# Reshaping a nanobody against a bacterial zinc ribbon protein

A phenylalanine projects from a helix of this target, a putative zinc ribbon domain-containing protein from bacteria, offering its flat, oily ring to a binder. Here a nanobody (VHH) directed at that site was mutated, and each variant was compared with the current lead, the best design up to that point. All structures and binding effects described here were computed, and none was measured.

Target sequence, possibly one domain of the protein: MDFQPPKGPFCQSCAMPLEKAEDAGTNADGCGSQEYCRFCFQGGAFTDPIISMEQMIARVSGIMVARLGMPEGQAGQIARTFVPRLKRWRTE

Starting nanobody: EVQLVESGGGVVQPGGSLRLSCAASGSISKRYLMAWYRQAPGKQRELVALILFGKMIASADSVKGRFTISRVNAKDTVYLQMNSLRPEDTALYYCYMLAKVRGRPERYWGQGTLVTVSS

Here is the predicted structure of the unmutated complex.
Amino acid sequence: MDFQPPKGPFCQSCAMPLEKAEDAGTNADGCGSQEYCRFCFQGGAFTDPIISMEQMIARVSGIMVARLGMPEGQAGQIARTFVPRLKRWRTE
Amino acid sequence: EVQLVESGGGVVQPGGSLRLSCAASGSISKRYLMAWYRQAPGKQRELVALILFGKMIASADSVKGRFTISRVNAKDTVYLQMNSLRPEDTALYYCYMLAKVRGRPERYWGQGTLVTVSS
Repeated sequence: MDFQPPKGPFCQSCAMPLEKAEDAGTNADGCGSQEYCRFCFQGGAFTDPIISMEQMIARVSGIMVARLGMPEGQAGQIARTFVPRLKRWRTE
Repeated sequence: EVQLVESGGGVVQPGGSLRLSCAASGSISKRYLMAWYRQAPGKQRELVALILFGKMIASADSVKGRFTISRVNAKDTVYLQMNSLRPEDTALYYCYMLAKVRGRPERYWGQGTLVTVSS
């Protein structure tokens, strides 16, 4: 099924690309996170631990509309497809 | 001008495999999203698989484990490997790109390539 290697790091909470060292969040020991961005993860913990998956879908969708010019319907569909599969939100 | 050209569609038996290709041409500053959509007769166009920012790969639950989207970084070509094909996968498959072109986000659709899964 997943016979392709991952295409570099991206935030497993909000899907933000981790292109630069400053994009990464921080672990409890202060080292850069390999899985979460600086907006989602600091000090080994999520910055907004009570946000629901549906709220994150709406947030990601809104960013894609505002920043990438993506049509609202498309942004919502893509966010609903992708966000539930991120490590933070998947049930396993 | 920017164009997307799909290829690789055809007729296959249930359980078979096909590989679709989508070649992008023209001057593209940055690719935000490459995706495959499909539309079966009488149904709405649906997302099949995507690569967001060239890094994040996802696919629809209906094709999970059977279809794989991929990209060759040296060329602007996106593939859809379709395995274990079923009659319900019969559809016109479209390549889609959201990209920065001449400083602005622009959206492109291919003309589509037909996939028929039939005994």

Numbering runs sequentially along each chain and follows no antibody scheme. The starting nanobody's CDR2 lay across the target's helical Phe82 and loop residues Phe10, Ala15 and Pro17. CDR1 and CDR3 shared target Leu68, while the framework met target Gln74 and Gln77.

## CDR2 and the target's aromatic patch

The first variant carried M56P, replacing a CDR2 methionine that rested against target Phe10, Ala15 and Phe82. It ranked far lower, and no reliable binding pose emerged. Proline shortens the side chain and restricts the backbone, which the loop, with its starting neighbors, probably could not accommodate.

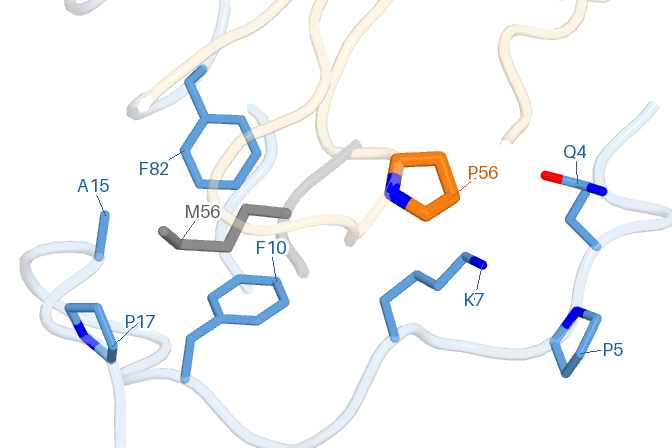
M56P laid onto the earlier pose near target Phe10, Ala15 and Phe82, with the old side chain gray, the new one orange and target residues blue. Each close-up shows one of several predicted models, with close polar atoms joined by dashes; only those that persist from model to model count as bonds in the text.

G54I/Y96G changed a CDR2 glycine with no stable target contact and a CDR3 tyrosine that lay against target Gln74 and hydrogen-bonded to it. The pair came out far behind in the prediction, with its placement uncertain. Losing the tyrosine's ring and hydroxyl is a plausible cause, though a branched residue could also have strained CDR2.

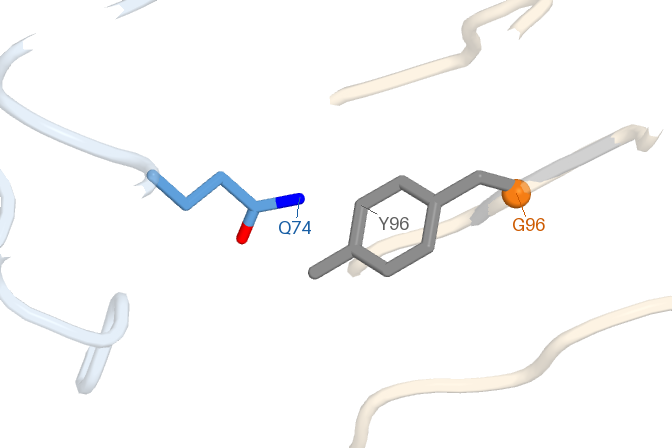
Y96G laid onto the earlier pose, beside target Gln74.

M56I exchanged the methionine spanning target Phe10, Ala15 and Phe82 for a branched hydrophobe. Predicted binding was essentially unchanged. Ile56 retained only target Phe10, but the binder's Leu50 gained target Thr81, its Lys55 gained target Pro9, and its Arg107 hydrogen-bonded to the backbone of target Gly69. Gains and losses apparently balanced, and the starting design remained the lead.

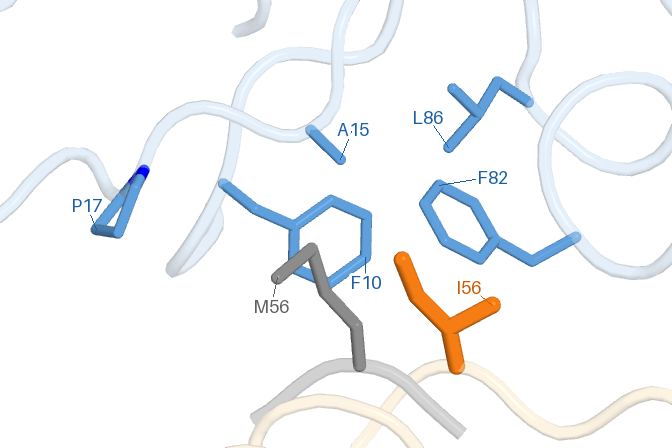
M56I among target Phe10, Ala15, Pro17, Phe82 and Leu86.

In G54N/M56P, the noncontacting glycine became asparagine, and the methionine on the aromatic patch became proline. This was predicted to diminish binding sharply. The complex had no dependable geometry, suggesting that a small polar neighbor did not help the loop accept proline.

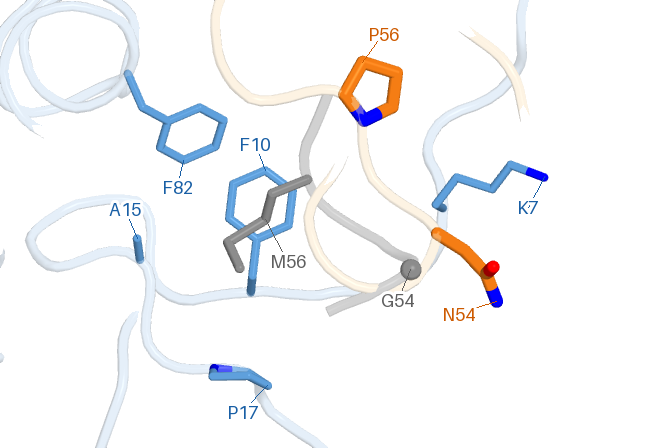
G54N/M56P laid onto the earlier pose near target Phe10, Pro17 and Phe82.

## The CDRs along the helical face

L33H/L52W altered the binder's CDR1 Leu33, which touched target Ile78, and CDR2 Leu52, which had no consistent partner. The variant ranked much lower and could not be placed with confidence. Histidine may have been too polar for this oily surface, or tryptophan too bulky.

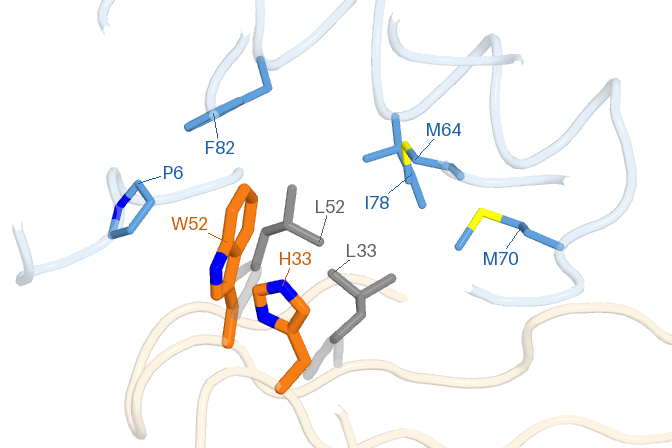
L33H/L52W with target Met64, Met70, Ile78 and Phe82.

Next came K55G/M56P/I57P/L98V. The binder's Lys55 had grazed the target loops around Pro9 and Pro17, Met56 had covered the aromatic patch, Ile57 had brushed target Gln4 and Phe82, and Leu98 had contacted target Met70. The combination came out behind in the prediction, without a settled pose. Consecutive prolines may have distorted CDR2, but no individual mutation could be blamed.

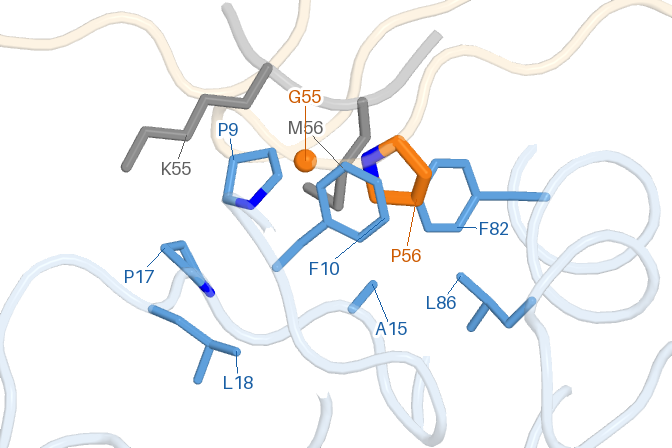
K55G and M56P near target Pro9, Phe10, Pro17 and Phe82.

F53I/G54E/Y96N/L98M replaced the binder's Phe53, which lay on target Pro17 and Leu68, its noncontacting Gly54, and its partners for target Gln74 and Met70, Tyr96 and Leu98. Predicted binding fell steeply, and no convincing arrangement was found. Removing two aromatic rings at once probably sacrificed too much packing surface.

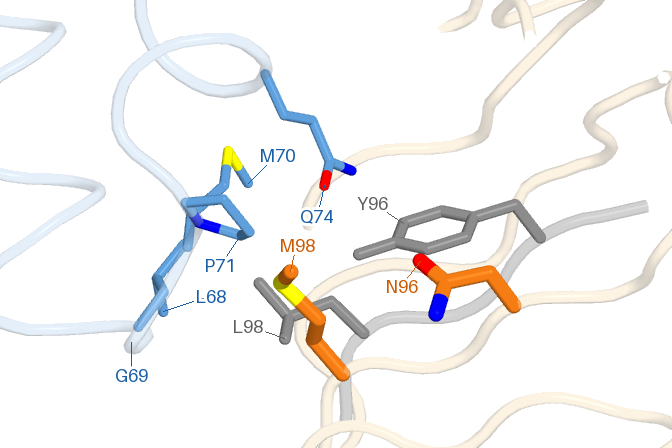
Y96N and L98M near target Leu68, Met70, Pro71 and Gln74.

## The CDR2 and CDR3 flanks

I57A/R107N trimmed a CDR2 isoleucine that only skimmed target Gln4 and Phe82, and a CDR3 arginine that leaned on target Pro71. This variant ranked higher and became the current lead.

The nanobody shifted: its Ala57 backbone hydrogen-bonded to target Arg85, while its Asn107 lightly touched target Leu68 and Met70. Binder Tyr32 left target Leu68 to pack on Pro17 and hydrogen-bond to Glu19, and binder Leu50 reached target Thr81. Binder Phe53 lost target Leu68, and binder Ala58 lost target Phe82. Smaller side chains may have permitted a better seating, although neither mutation was tested alone.

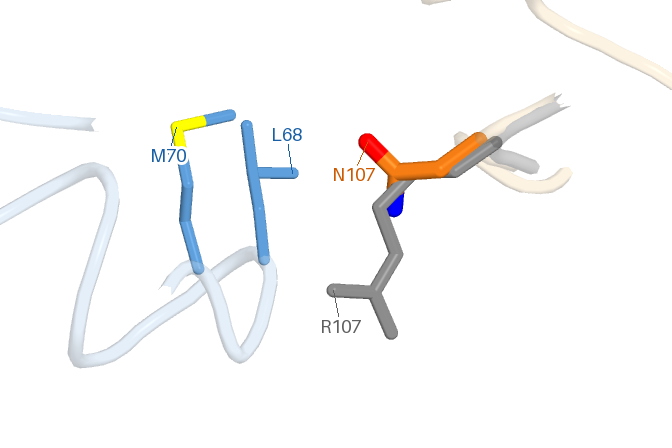
R107N beside target Leu68 and Met70, with the old binder laid onto the new pose.

K55G/M56P was then applied to this lead, in which the binder's Lys55 contacted target Pro9 and its Met56 contacted target Phe82, Arg85 and Leu86. It came out far behind in the prediction. The pose moved, leaving the new glycine just brushing target Phe10 and the proline just brushing target Leu86. Binder Tyr32 returned to target Leu68, abandoning Pro17 and Glu19, and binder Tyr37 lost its packing on target Gln74. The shortened loop seemingly gave up its hold with little to compensate.

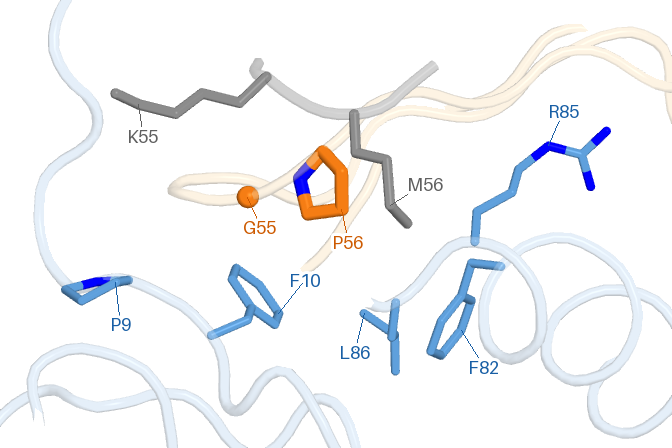
K55G/M56P with target Pro9, Phe10, Phe82, Arg85 and Leu86.

The single mutation L98V shortened a CDR3 leucine that by now rested on target Leu68. It was predicted to boost binding and was carried forward. Valine preserved that contact, and the binder's nearby Tyr96 gained packing against target Met70. A more compact hydrophobe probably let CDR3 settle closer.

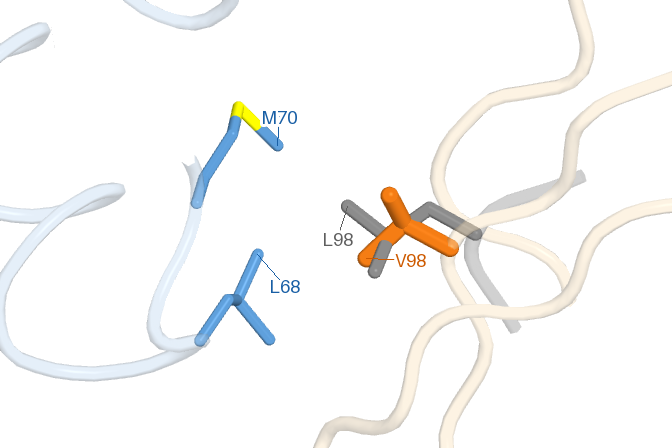
L98V next to target Leu68 and Met70.

## CDR2 at the target's loops, and the surrounding contacts

R31I/G54R/K55G/M56P combined a CDR1 mutation with a run of CDR2 mutations. The binder's Arg31 and Gly54 had no steady partners, its Lys55 touched target Pro9, and its Met56 touched target Phe10, Phe82, Arg85 and Leu86. The variant came out ahead in the prediction and took over as lead.

In a shifted pose, binder Arg54 lay along target Pro17 and Glu19, forming a salt bridge with the glutamate. Binder Pro56 nestled against target Phe10, Ala15 and Phe82, Gly55 grazed target Phe10, and Ile31 made no stable contact. Binder Tyr32 again traded target Pro17 and Glu19 for Leu68. Binder Leu33 gained target Met70 and Ala58 gained target Thr81, while Leu52 lost target Phe10.

Arginine's long, positively charged side chain may have supplied the anchor that the glycine-proline pair previously lacked. That remains an inference, since R31I accompanied it and the lead had also acquired L98V.

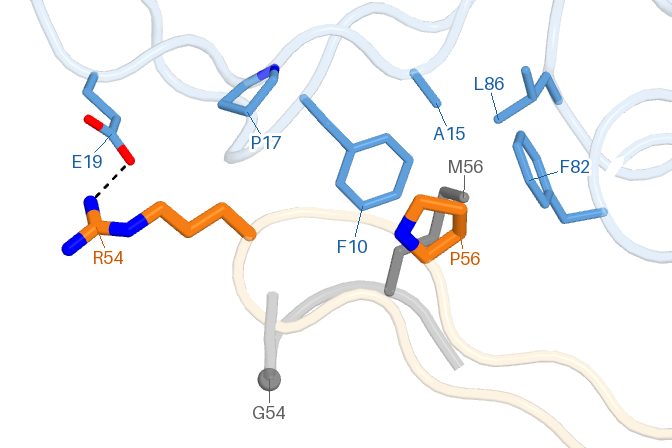
G54R and M56P near target Phe10, Pro17, Glu19 and Phe82, with the old binder laid onto the new pose.

L33Y/R54F/P56V/N107Y replaced the binder's leucine on target Met70, arginine at target Glu19, proline on the aromatic patch, and asparagine, now hydrogen-bonded to the backbone of target Gly69. It ranked far lower, with no trustworthy pose. Phenylalanine cannot form a salt bridge, and the added rings may have crowded the interface.

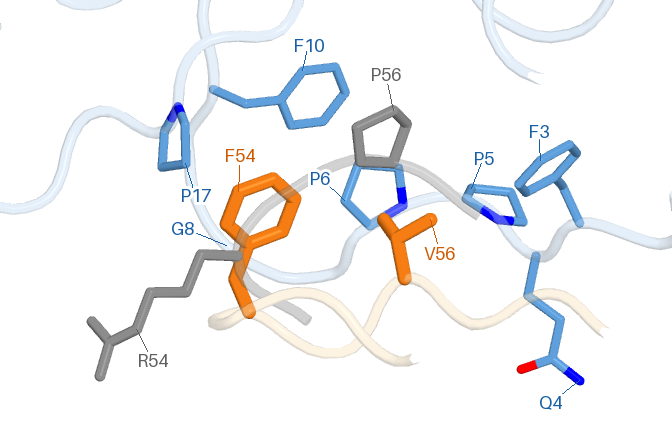
R54F and P56V near target Pro6, Gly8, Phe10 and Pro17.

Y32I/L33F/R54Y/Y96I changed the binder residues facing target Leu68, Met70, Pro17 with Glu19, and Gln74, respectively. A large loss of binding was predicted, and the nanobody's position was unresolved. Although the replacements could all pack against nonpolar surfaces, they altered several shapes at once and removed a complementary charge, which likely spoiled the fit.

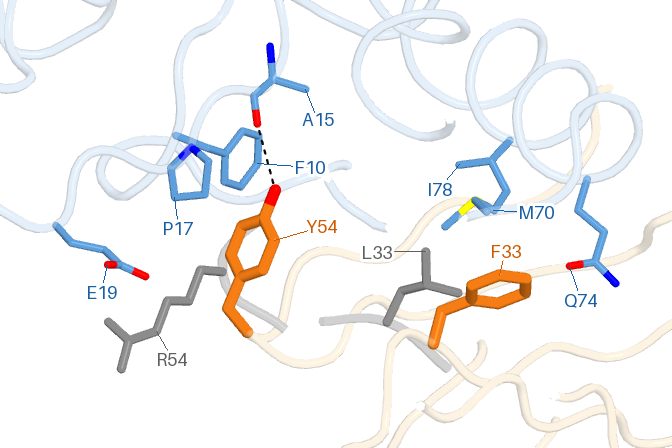
L33F and R54Y near target Pro17, Glu19, Met70 and Ile78.

In L50F/R54L/G55L/N107R, the binder's Leu50 had covered target Ile78, Thr81 and Phe82, and its Arg54 had paired with target Glu19. Its Gly55 had skimmed target Phe10, and its Asn107 had bonded to target Gly69. The variant came out far behind in the prediction.

Binder Phe50 kept the same partners, and Arg107 kept the hydrogen bond while packing on target Gly69 and Pro71. Binder Leu52 and Phe53 gained target Met64 and Pro17, respectively, while Leu47 lost target Ile78. Within CDR2, Leu55 occupied the aromatic patch, Pro56 lost target Ala15 and Phe82, and Leu54 merely grazed target Phe10. The added packing apparently could not offset the rearranged loop and missing salt bridge.

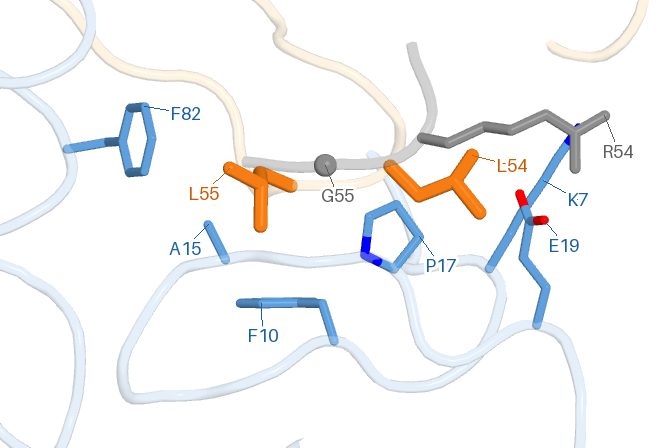
R54L and G55L with target Phe10, Ala15, Pro17, Glu19 and Phe82.

A58Q/V98G enlarged a binder alanine tucked against target Thr81, Phe82 and Arg85, and removed the valine side chain touching target Leu68 and Met70. It ranked much lower and yielded no reliable complex. Glutamine may have been cramped against the helix, while glycine probably left a gap in CDR3's packing.

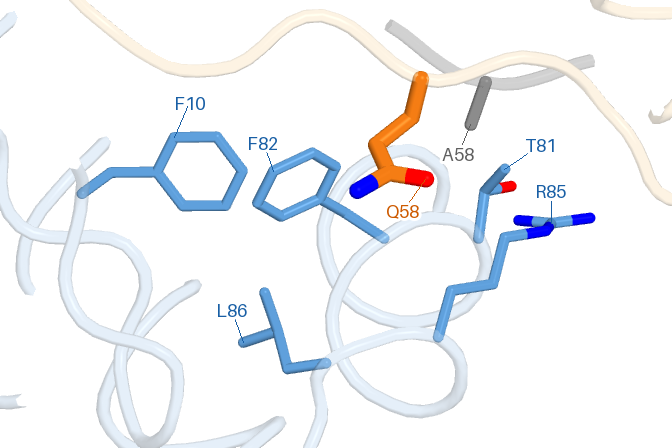
A58Q near target Thr81, Phe82, Arg85 and Leu86.

L33R/R54H mutated the binder's leucine on target Met70 and its arginine on target Pro17 and Glu19. The pair was predicted to diminish binding greatly, leaving the pose uncertain. Arginine would be costly to bury on a hydrophobic surface, and histidine, shorter and usually neutral, is a doubtful partner for the glutamate.

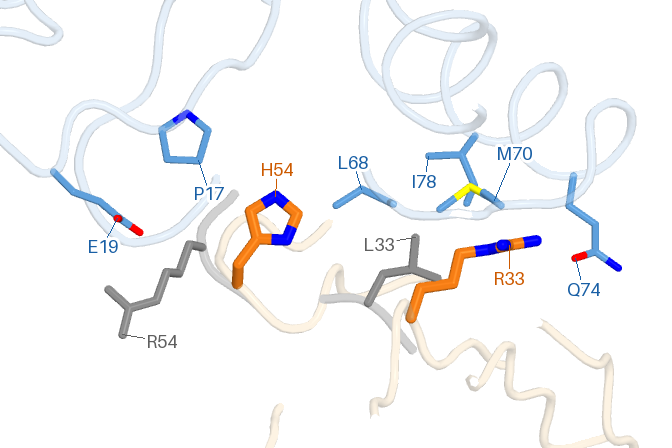
L33R/R54H with target Pro17, Glu19, Leu68, Met70 and Ile78.

L50F/R54L/P105G/N107R changed the binder's leucine against the Phe82 helix, its salt-bridging arginine, its proline on target Leu68, and its asparagine at target Gly69. This variant also ranked far lower, lacking a credible pose. Besides losing the charge pair, it may have suffered from a looser CDR3.

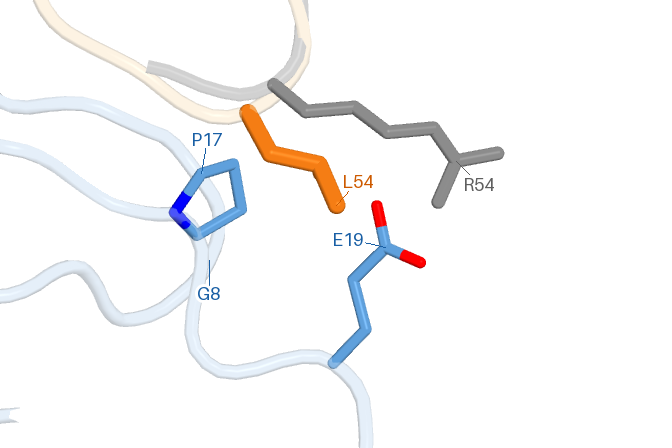
R54L near target Gly8, Pro17 and Glu19.

G55K restored the original lysine in place of a glycine that hardly touched target Phe10. On its own, it came out far behind in the prediction. The lysine only brushed target Pro9 and Phe10, and binder Leu52 regained Phe10. However, binder Arg54 lost its packing on target Pro17 and its salt bridge to Glu19, and binder Leu33 lost target Met70. Glycine probably allowed a backbone turn that positioned the arginine, showing how a residue can matter with almost no contact of its own.

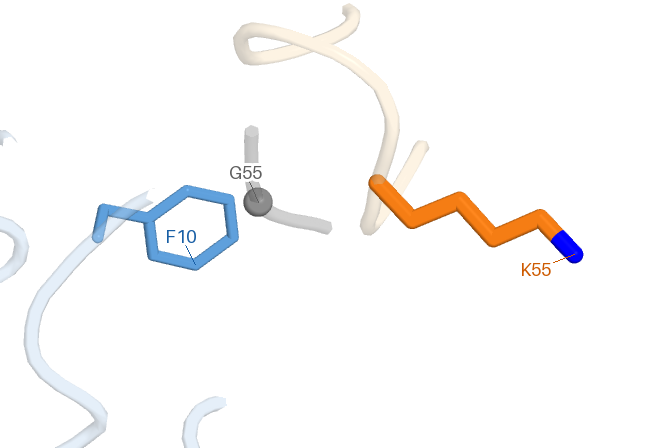
G55K beside target Phe10, with the old binder laid onto the new pose.

## What this target wants from a binder

The best design carried R31I/G54R/K55G/M56P/I57A/L98V/R107N. It ranked far higher than the starting nanobody, with moderate confidence in its predicted interface.

Final nanobody: EVQLVESGGGVVQPGGSLRLSCAASGSISKIYLMAWYRQAPGKQRELVALILFRGPAASADSVKGRFTISRVNAKDTVYLQMNSLRPEDTALYYCYMVAKVRGRPENYWGQGTLVTVSS

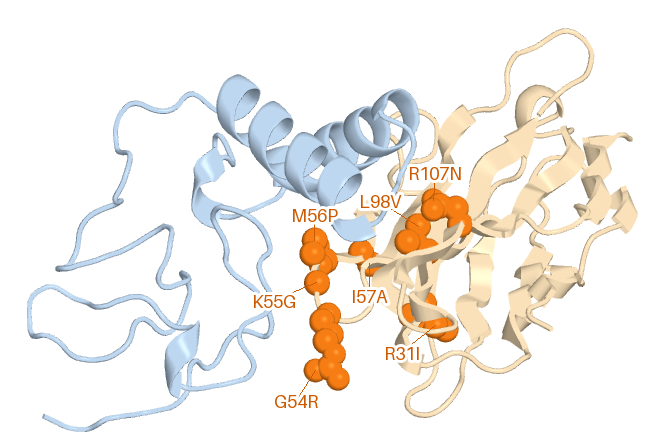
The final complex, with the target pale blue, the binder pale orange and side chains that differ from the start as orange spheres.

The predictions favor a CDR2 that works as a unit: Arg54 reaching target Glu19, a flexible Gly55, and Pro56 against target Phe10, Ala15 and Phe82. Only the glycine was tested alone in that setting, and the proline fared poorly in every variant lacking the arginine.

Elsewhere they favor modestly sized hydrophobes: binder Leu50 and Ala58 against the Phe82 helix, and Leu33, Val98 and Pro105 around target Leu68 and Met70. Binder Tyr32 added a ring against target Leu68, while Tyr37 and Tyr96 met target Gln74. Polar partners completed the modelled interface, with binder Asn107 at the target's Gly69 backbone, and binder Asp61 and the Ser59 backbone at target Arg85, despite the like charge of binder Lys64 nearby.

The predictions disfavor replacing the binder's Arg54 or Tyr96, putting rings or charge at position 33, and stripping CDR3 side chains to glycine, though these warnings come from combined mutations. The most direct evidence favors keeping valine at position 98 and glycine between Arg54 and Pro56.